Fitting a nanobody to a YegP family protein

How do you bind a surface where greasy side chains sit right beside charged ones? That is the problem posed by this site on a YegP family protein from a Flavobacteriales bacterium. A binder has to cover nonpolar patches without stranding the polar groups around them.

Here is the target: MSTFELFRDTNNDLCFQLKTASGKVLLTSEGFESKAEAEEAIERAVSLAPEARSYERSRSEEGHGFTLQSYDGEIVATGELFATTGERDKAIEAVKDNAEEAEVVGYDR

And here is the starting nanobody: QVQLQESGGGLVQPGGSLRLSCAASGTDLRRHTTGWYRQAPGKERELVASIALRDLIKYAESVEGRFTISRDNVKNTLYLQMNSLKPEDTAMYYCRDNYTESWGQGTQVTVSS

The two are predicted to dock like this:
Amino acid sequence: MSTFELFRDTNNDLCFQLKTASGKVLLTSEGFESKAEAEEAIERAVSLAPEARSYERSRSEEGHGFTLQSYDGEIVATGELFATTGERDKAIEAVKDNAEEAEVVGYDR
Amino acid sequence: QVQLQESGGGLVQPGGSLRLSCAASGTDLRRHTTGWYRQAPGKERELVASIALRDLIKYAESVEGRFTISRDNVKNTLYLQMNSLKPEDTAMYYCRDNYTESWGQGTQVTVSS
Repeated sequence: MSTFELFRDTNNDLCFQLKTASGKVLLTSEGFESKAEAEEAIERAVSLAPEARSYERSRSEEGHGFTLQSYDGEIVATGELFATTGERDKAIEAVKDNAEEAEVVGYDR
Repeated sequence: QVQLQESGGGLVQPGGSLRLSCAASGTDLRRHTTGWYRQAPGKERELVASIALRDLIKYAESVEGRFTISRDNVKNTLYLQMNSLKPEDTAMYYCRDNYTESWGQGTQVTVSS
């Protein structure tokens, strides 16, 4: 079962990651101040994931990446980086395939 | 072809320190979430520490404050500095890139008086 995992980073910010059933990280969010904000962002990620227009592709010195963005351009979560656009696009398809049925897990803090 | 090679394990007394290394080839460790995992006898493999994009770092509760994950981007090497080691830290330790599908042989850490 794929999951949205909630966790606190070393700066005590609450974050989520979308993971496949095997534990592969597909998306990592920015930090949130509360669980309610993080859960709201997860709901937005679920609604945006099937829409091709929600993905903003990018290139940097480290590789090809993408973000999942709301219609107004706010970044909801960020994908990983890849050596090729083909690999990056496969990662986008994995987000689409995994987000809808993902279970929210993690600590209630 | 991604290859990750763990090293630095050994036998150490409680309270001691070890530094694990993970040399990577075939991948750039900055691109993916990477981390250290461990498996003690009779237990499931668990996350010890990870670095995600933009250096977002996560530790297992049991090691926070004692272990430090870091990455040397020039050497493409992941490290785990383990201080104040306890017998409960005894396990086989593995590094993993997010997109590596198989587990290597790992490096054994044994904490015993």

The structures and effects on binding all come from a prediction model, so treat them as plausible guesses, not measurements. Numbering runs sequentially along each chain, with no antibody scheme. Each mutant is built on, and compared with, the best design so far, which I call the template.

We begin with R30D in CDR1 and R54Y in CDR2, and predicted affinity falls sharply. The two arginines form salt bridges with target Glu62 and Glu30, respectively, and neither replacement can do that. The mutant has no reliable bound structure, so blaming either loss would be guesswork.

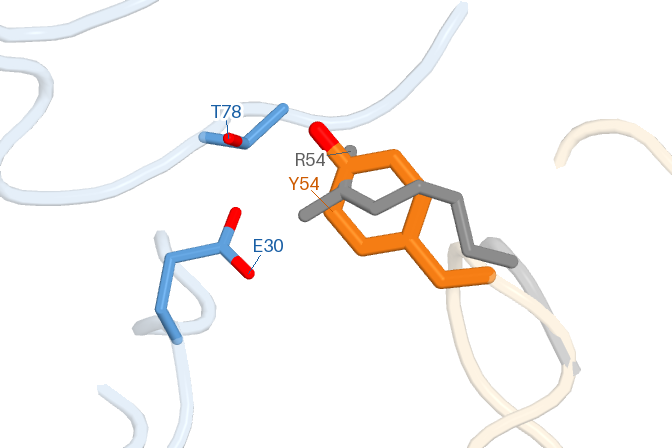
R54Y overlaid on the template's pose near target Glu30 and Thr78, with the old side chain gray, the new one orange and target residues blue. The close-ups each come from a single predicted structure, whose polar contacts are dashed; only those that persist from model to model count as bonds in the text.

L56S with K58Y, both in CDR2, scores level with the template. Serine only grazes target Phe7, Asp9 and Cys15, which leucine covers. Tyrosine keeps the lysine's contact with target Phe7, giving up a salt bridge to Glu5 but also removing a positive charge near Lys19. Gains and losses may cancel.

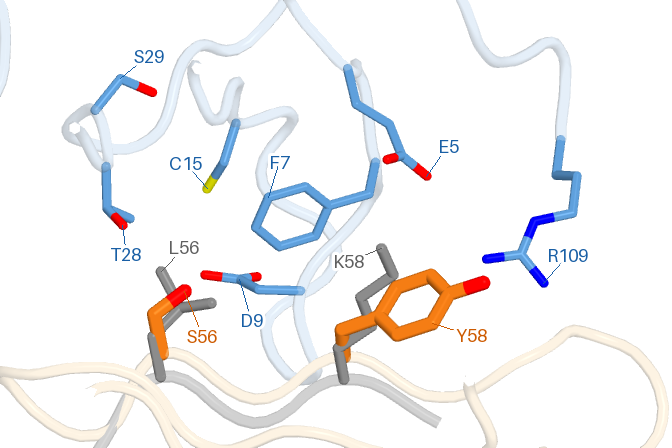
L56S and K58Y with target Glu5, Phe7, Asp9 and Cys15.

A52I in CDR2 with Y99F in CDR3 gives a much poorer predicted binder, which cannot be placed with confidence. Binder Ala52 sits just against target Gln17 and Thr28, so isoleucine may not fit, although the missing tyrosine hydroxyl could also matter.

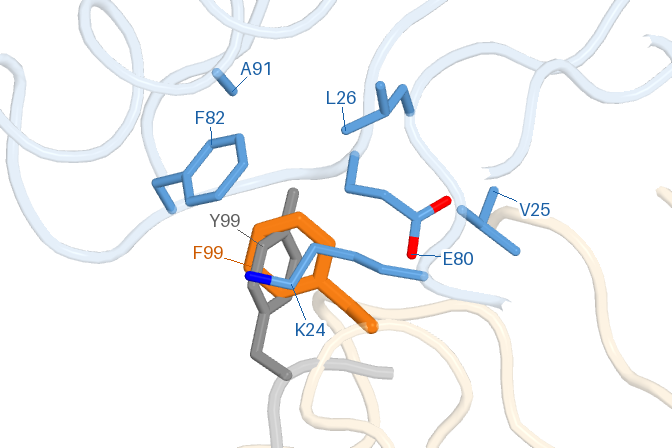
Y99F with target Lys24, Glu80 and Phe82.

L53I with R54Y scores far below the template, and its binding mode is uncertain. Binder Leu53 rests on target Glu80 and Leu81. Branching closer to the backbone might disturb that fit, but Tyr54, shared with the first mutant, is also suspect.

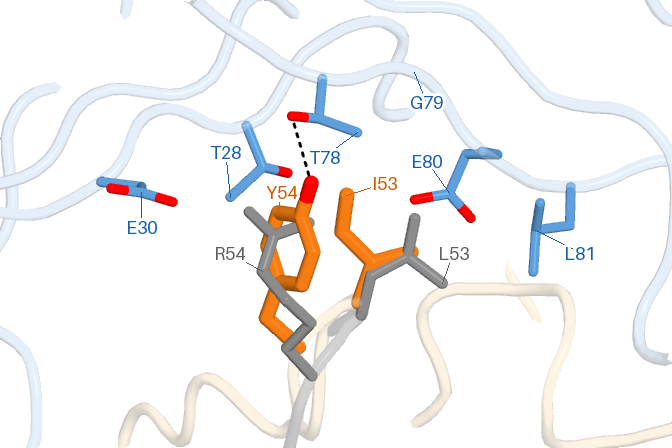
L53I and R54Y with target Glu30, Glu80 and Leu81.

With R54A and Y99W, predicted affinity rises sharply. Alanine gives up the salt bridge to target Glu30, so that pair appears dispensable. Tryptophan keeps the tyrosine's contacts with target Lys24 and Phe82, trades Glu80 for Leu26 and Ala91, and hydrogen bonds to Lys24 through its backbone. The larger ring plausibly covers this nonpolar patch better, though we cannot divide the credit. This mutant becomes the template.

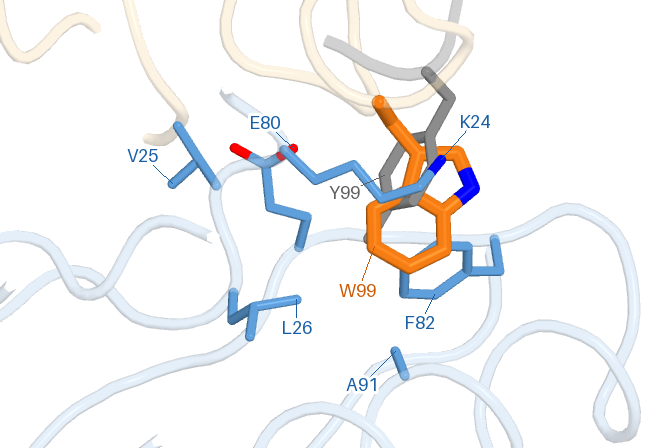
Y99W with target Lys24, Leu26, Phe82 and Ala91.

T33R with W99Y makes a far poorer predicted binder, with no dependable pose. Besides undoing the tryptophan, it replaces binder Thr33, which lies against target Val25 and hydrogen bonds to Glu80 through both side chain and backbone. Arginine complements that glutamate in charge but may be too long for the space.

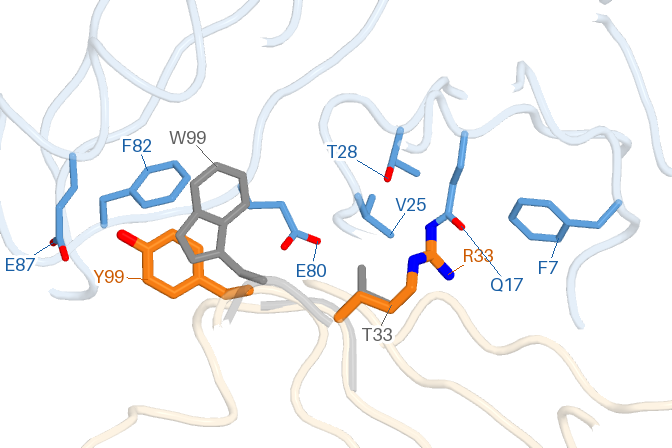
T33R and W99Y overlaid on the template's pose, with target Val25, Glu80 and Phe82.

I57V with Y59D, in CDR2, scores below the template. Valine preserves the isoleucine's packing and backbone hydrogen bond with target Thr10, whereas aspartate loses most of the tyrosine's contact there. Thinner coverage of Thr10 may contribute in this setting, but the contacts do not settle the cause.

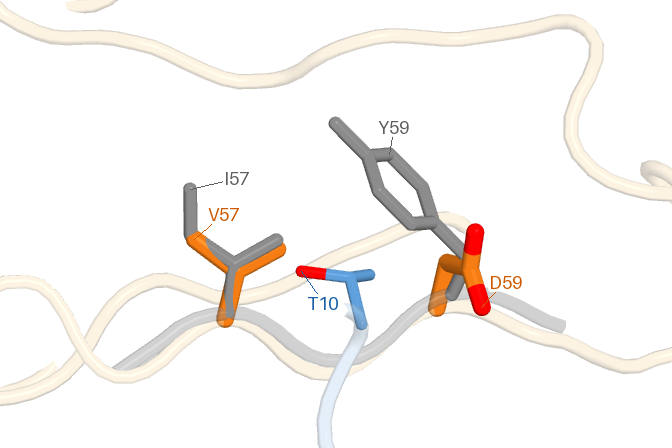
I57V and Y59D with target Thr10.

Predicted affinity falls steeply with R30K and L56G. Lysine hardly reaches target Glu62, where arginine rests, and glycine leaves the patch of Phe7, Asp9 and Cys15 without its leucine cover. Since serine is tolerated at position 56 alongside K58Y, glycine's extra flexibility may be part of the cost.

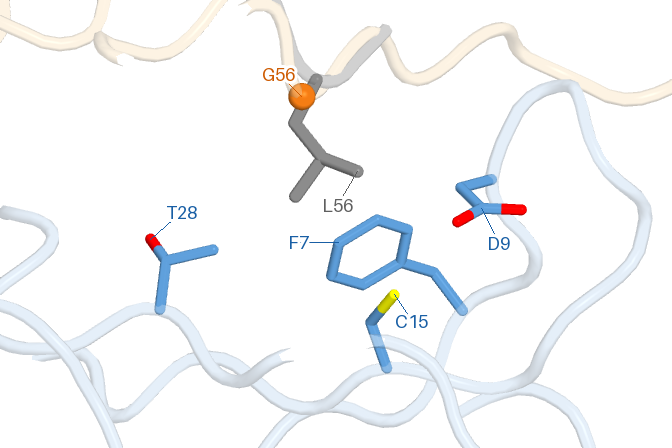
L56G with target Phe7, Asp9 and Cys15.

The mutant carrying L53N and I57T scores far below the template. Asparagine exchanges the leucine's packing against target Glu80 and Leu81 for a hydrogen bond to the Gly79 backbone. Threonine loses the backbone bond to target Thr10 and only skims it. The new polar contact apparently cannot repay these losses.

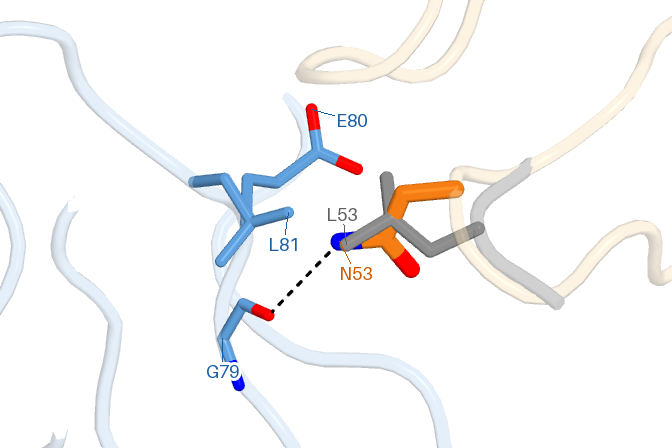
L53N with target Gly79, Glu80 and Leu81.

R31N with T33W sends predicted affinity far down, leaving no trustworthy complex. Binder Arg31 hydrogen bonds to the backbone of target Glu62 and lies along Leu81, Phe82 and Ala83. Asparagine is much shorter, while tryptophan probably crowds the place where binder Thr33 meets target Glu80.

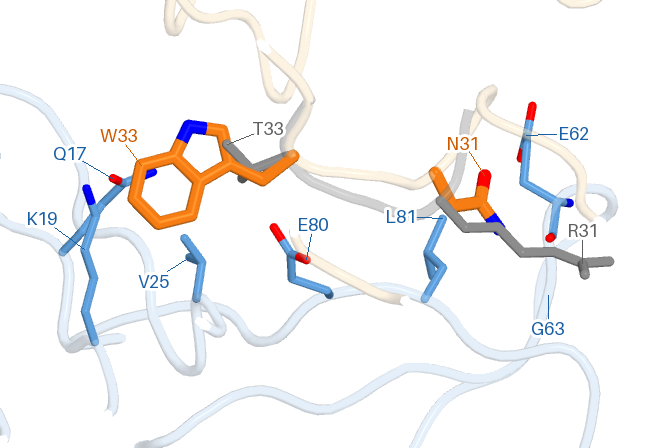
R31N and T33W overlaid on the template's pose, with target Val25, Glu62, Glu80 and Leu81.

R31L with K58N gives a better predicted binder. Leucine loses the arginine's contacts with target Glu62 and Ala83, but keeps the backbone bond to Leu81 and the packing against Leu81 and Phe82. Asparagine stays on target Phe7 without the salt bridge to Glu5. Neutral side chains may suit these nonpolar neighbours because they cost less to pull from water. Both substitutions enter the template.

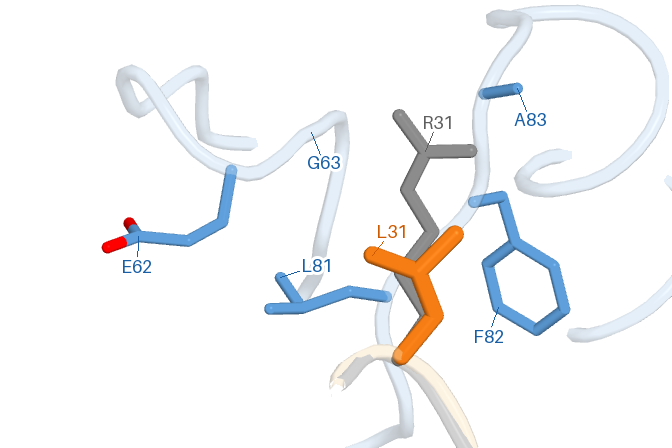
R31L with target Glu62, Leu81, Phe82 and Ala83.

T33R and W99Y return on this new template and score far below it. Again there is no credible pose, which suggests that binder Thr33, Trp99 or both remain important.

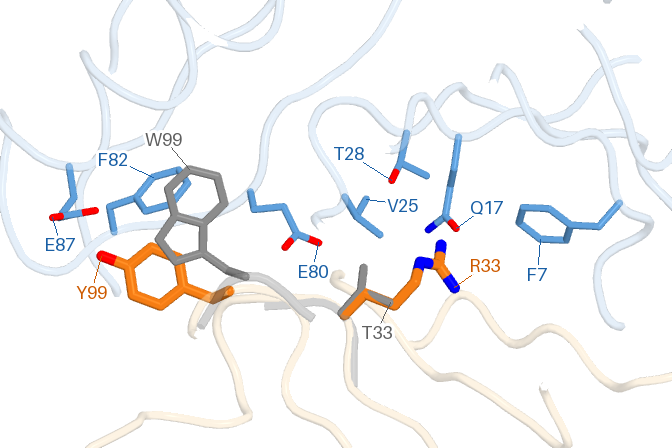
T33R and W99Y overlaid on the current template's pose, with target Val25, Glu80, Phe82 and Glu87.

With T33N and I57E, predicted affinity falls a long way, and the binder's placement is unresolved. Asparagine can hydrogen bond, but perhaps not with threonine's geometry at target Glu80. Glutamate, meanwhile, puts a charge where isoleucine leans on target Thr10, next to acidic Asp9.

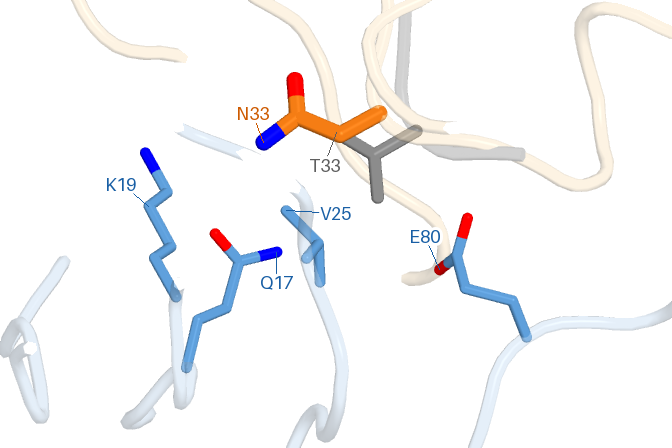
T33N with target Val25 and Glu80.

R30F with L53M leaves predicted affinity about where it is. Phenylalanine settles against target Glu62, which the arginine by now only brushes. Methionine keeps the leucine's contact with target Leu81 but loses Glu80, so one change may offset the other.

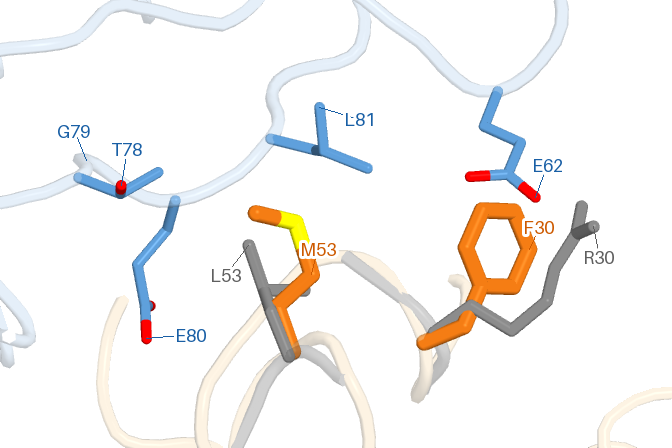
R30F and L53M with target Glu62, Glu80 and Leu81.

Y59D with N98Y scores on a par with the template, which therefore stays. Aspartate leaves target Thr10 and bonds through its backbone to Arg109. In CDR3, tyrosine keeps the asparagine's contact with target Val25 and swaps a hydrogen bond to the Gly23 backbone for packing against Lys19. It looks like an even exchange.

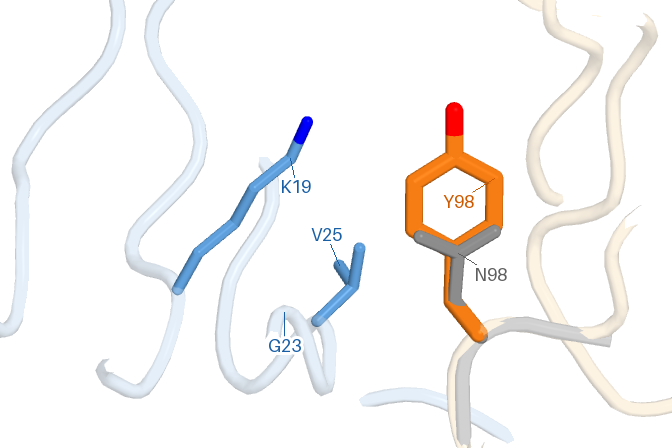
N98Y with target Lys19, Gly23 and Val25.

Predicted affinity rises with R30Y and Y59T. Tyrosine turns the arginine's glancing contact with target Glu62 into packing plus a hydrogen bond to its backbone, a bond the earlier phenylalanine lacks. Threonine lets go of target Thr10 and finds no lasting partner. The contacts point to Tyr30, though it is not tested alone, and both substitutions are kept.

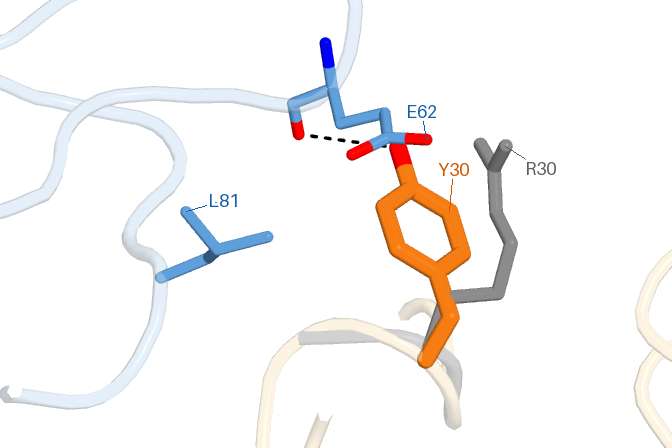
R30Y with target Glu62 and Leu81.

L53P with L56E is a much poorer predicted binder. Proline still meets target Glu80 and Leu81, but glutamate replaces the leucine's packing with a negative charge near target Asp9. Binder Tyr30, Asn98 and Trp99 also lose hydrogen bonds, so repulsion or a constrained loop may be shifting the whole interface.

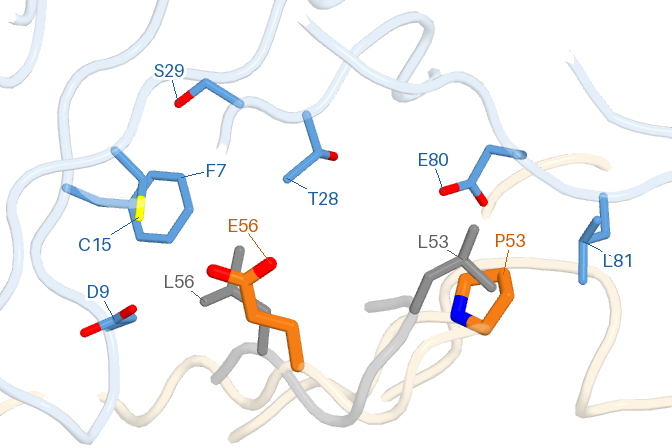
L53P and L56E with target Phe7, Asp9, Cys15, Glu80 and Leu81.

The best design therefore carries R30Y, R31L, R54A, K58N, Y59T and Y99W. It is a far better predicted binder than the start, and its interface is modelled with confidence.

Its sequence is: QVQLQESGGGLVQPGGSLRLSCAASGTDLYLHTTGWYRQAPGKERELVASIALADLINTAESVEGRFTISRDNVKNTLYLQMNSLKPEDTAMYYCRDNWTESWGQGTQVTVSS

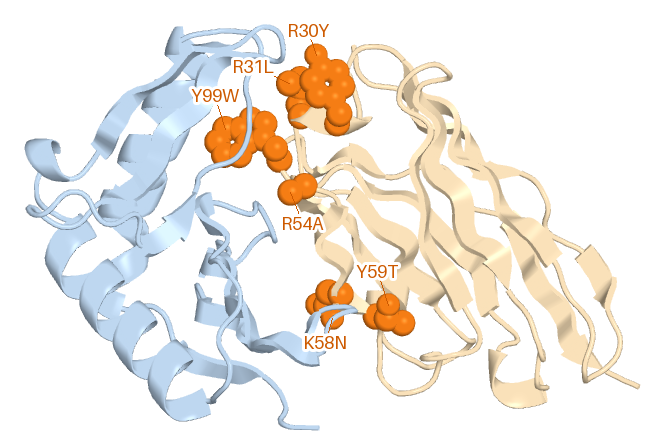
The final complex, with the target pale blue, the binder pale orange and side chains that differ from the start as orange spheres.

So what does this target want? Bearing in mind that the substitutions come in pairs, the predictions favor neutral packing anchored by hydrogen bonds. In CDR1, that means a hydrogen-bonding ring, Tyr30, at target Glu62, a nonpolar Leu31 along target Leu81 and Phe82, and a small hydroxyl-bearing Thr33 at target Glu80. In CDR2, they favor aliphatic side chains at 53, 56 and 57, facing target Leu81, Phe7 and Thr10, while modest neutral residues suffice at 54, 58 and 59. In CDR3, they favor a large aromatic, Trp99, against target Lys24, Phe82 and Ala91.

They argue against replacing binder Thr33, and against mutants with tyrosine at 54, asparagine or proline at 53, glycine or glutamate at 56, or polar residues at 57. And although the target offers several glutamates, the starting salt bridges to them are not needed for higher predicted affinity.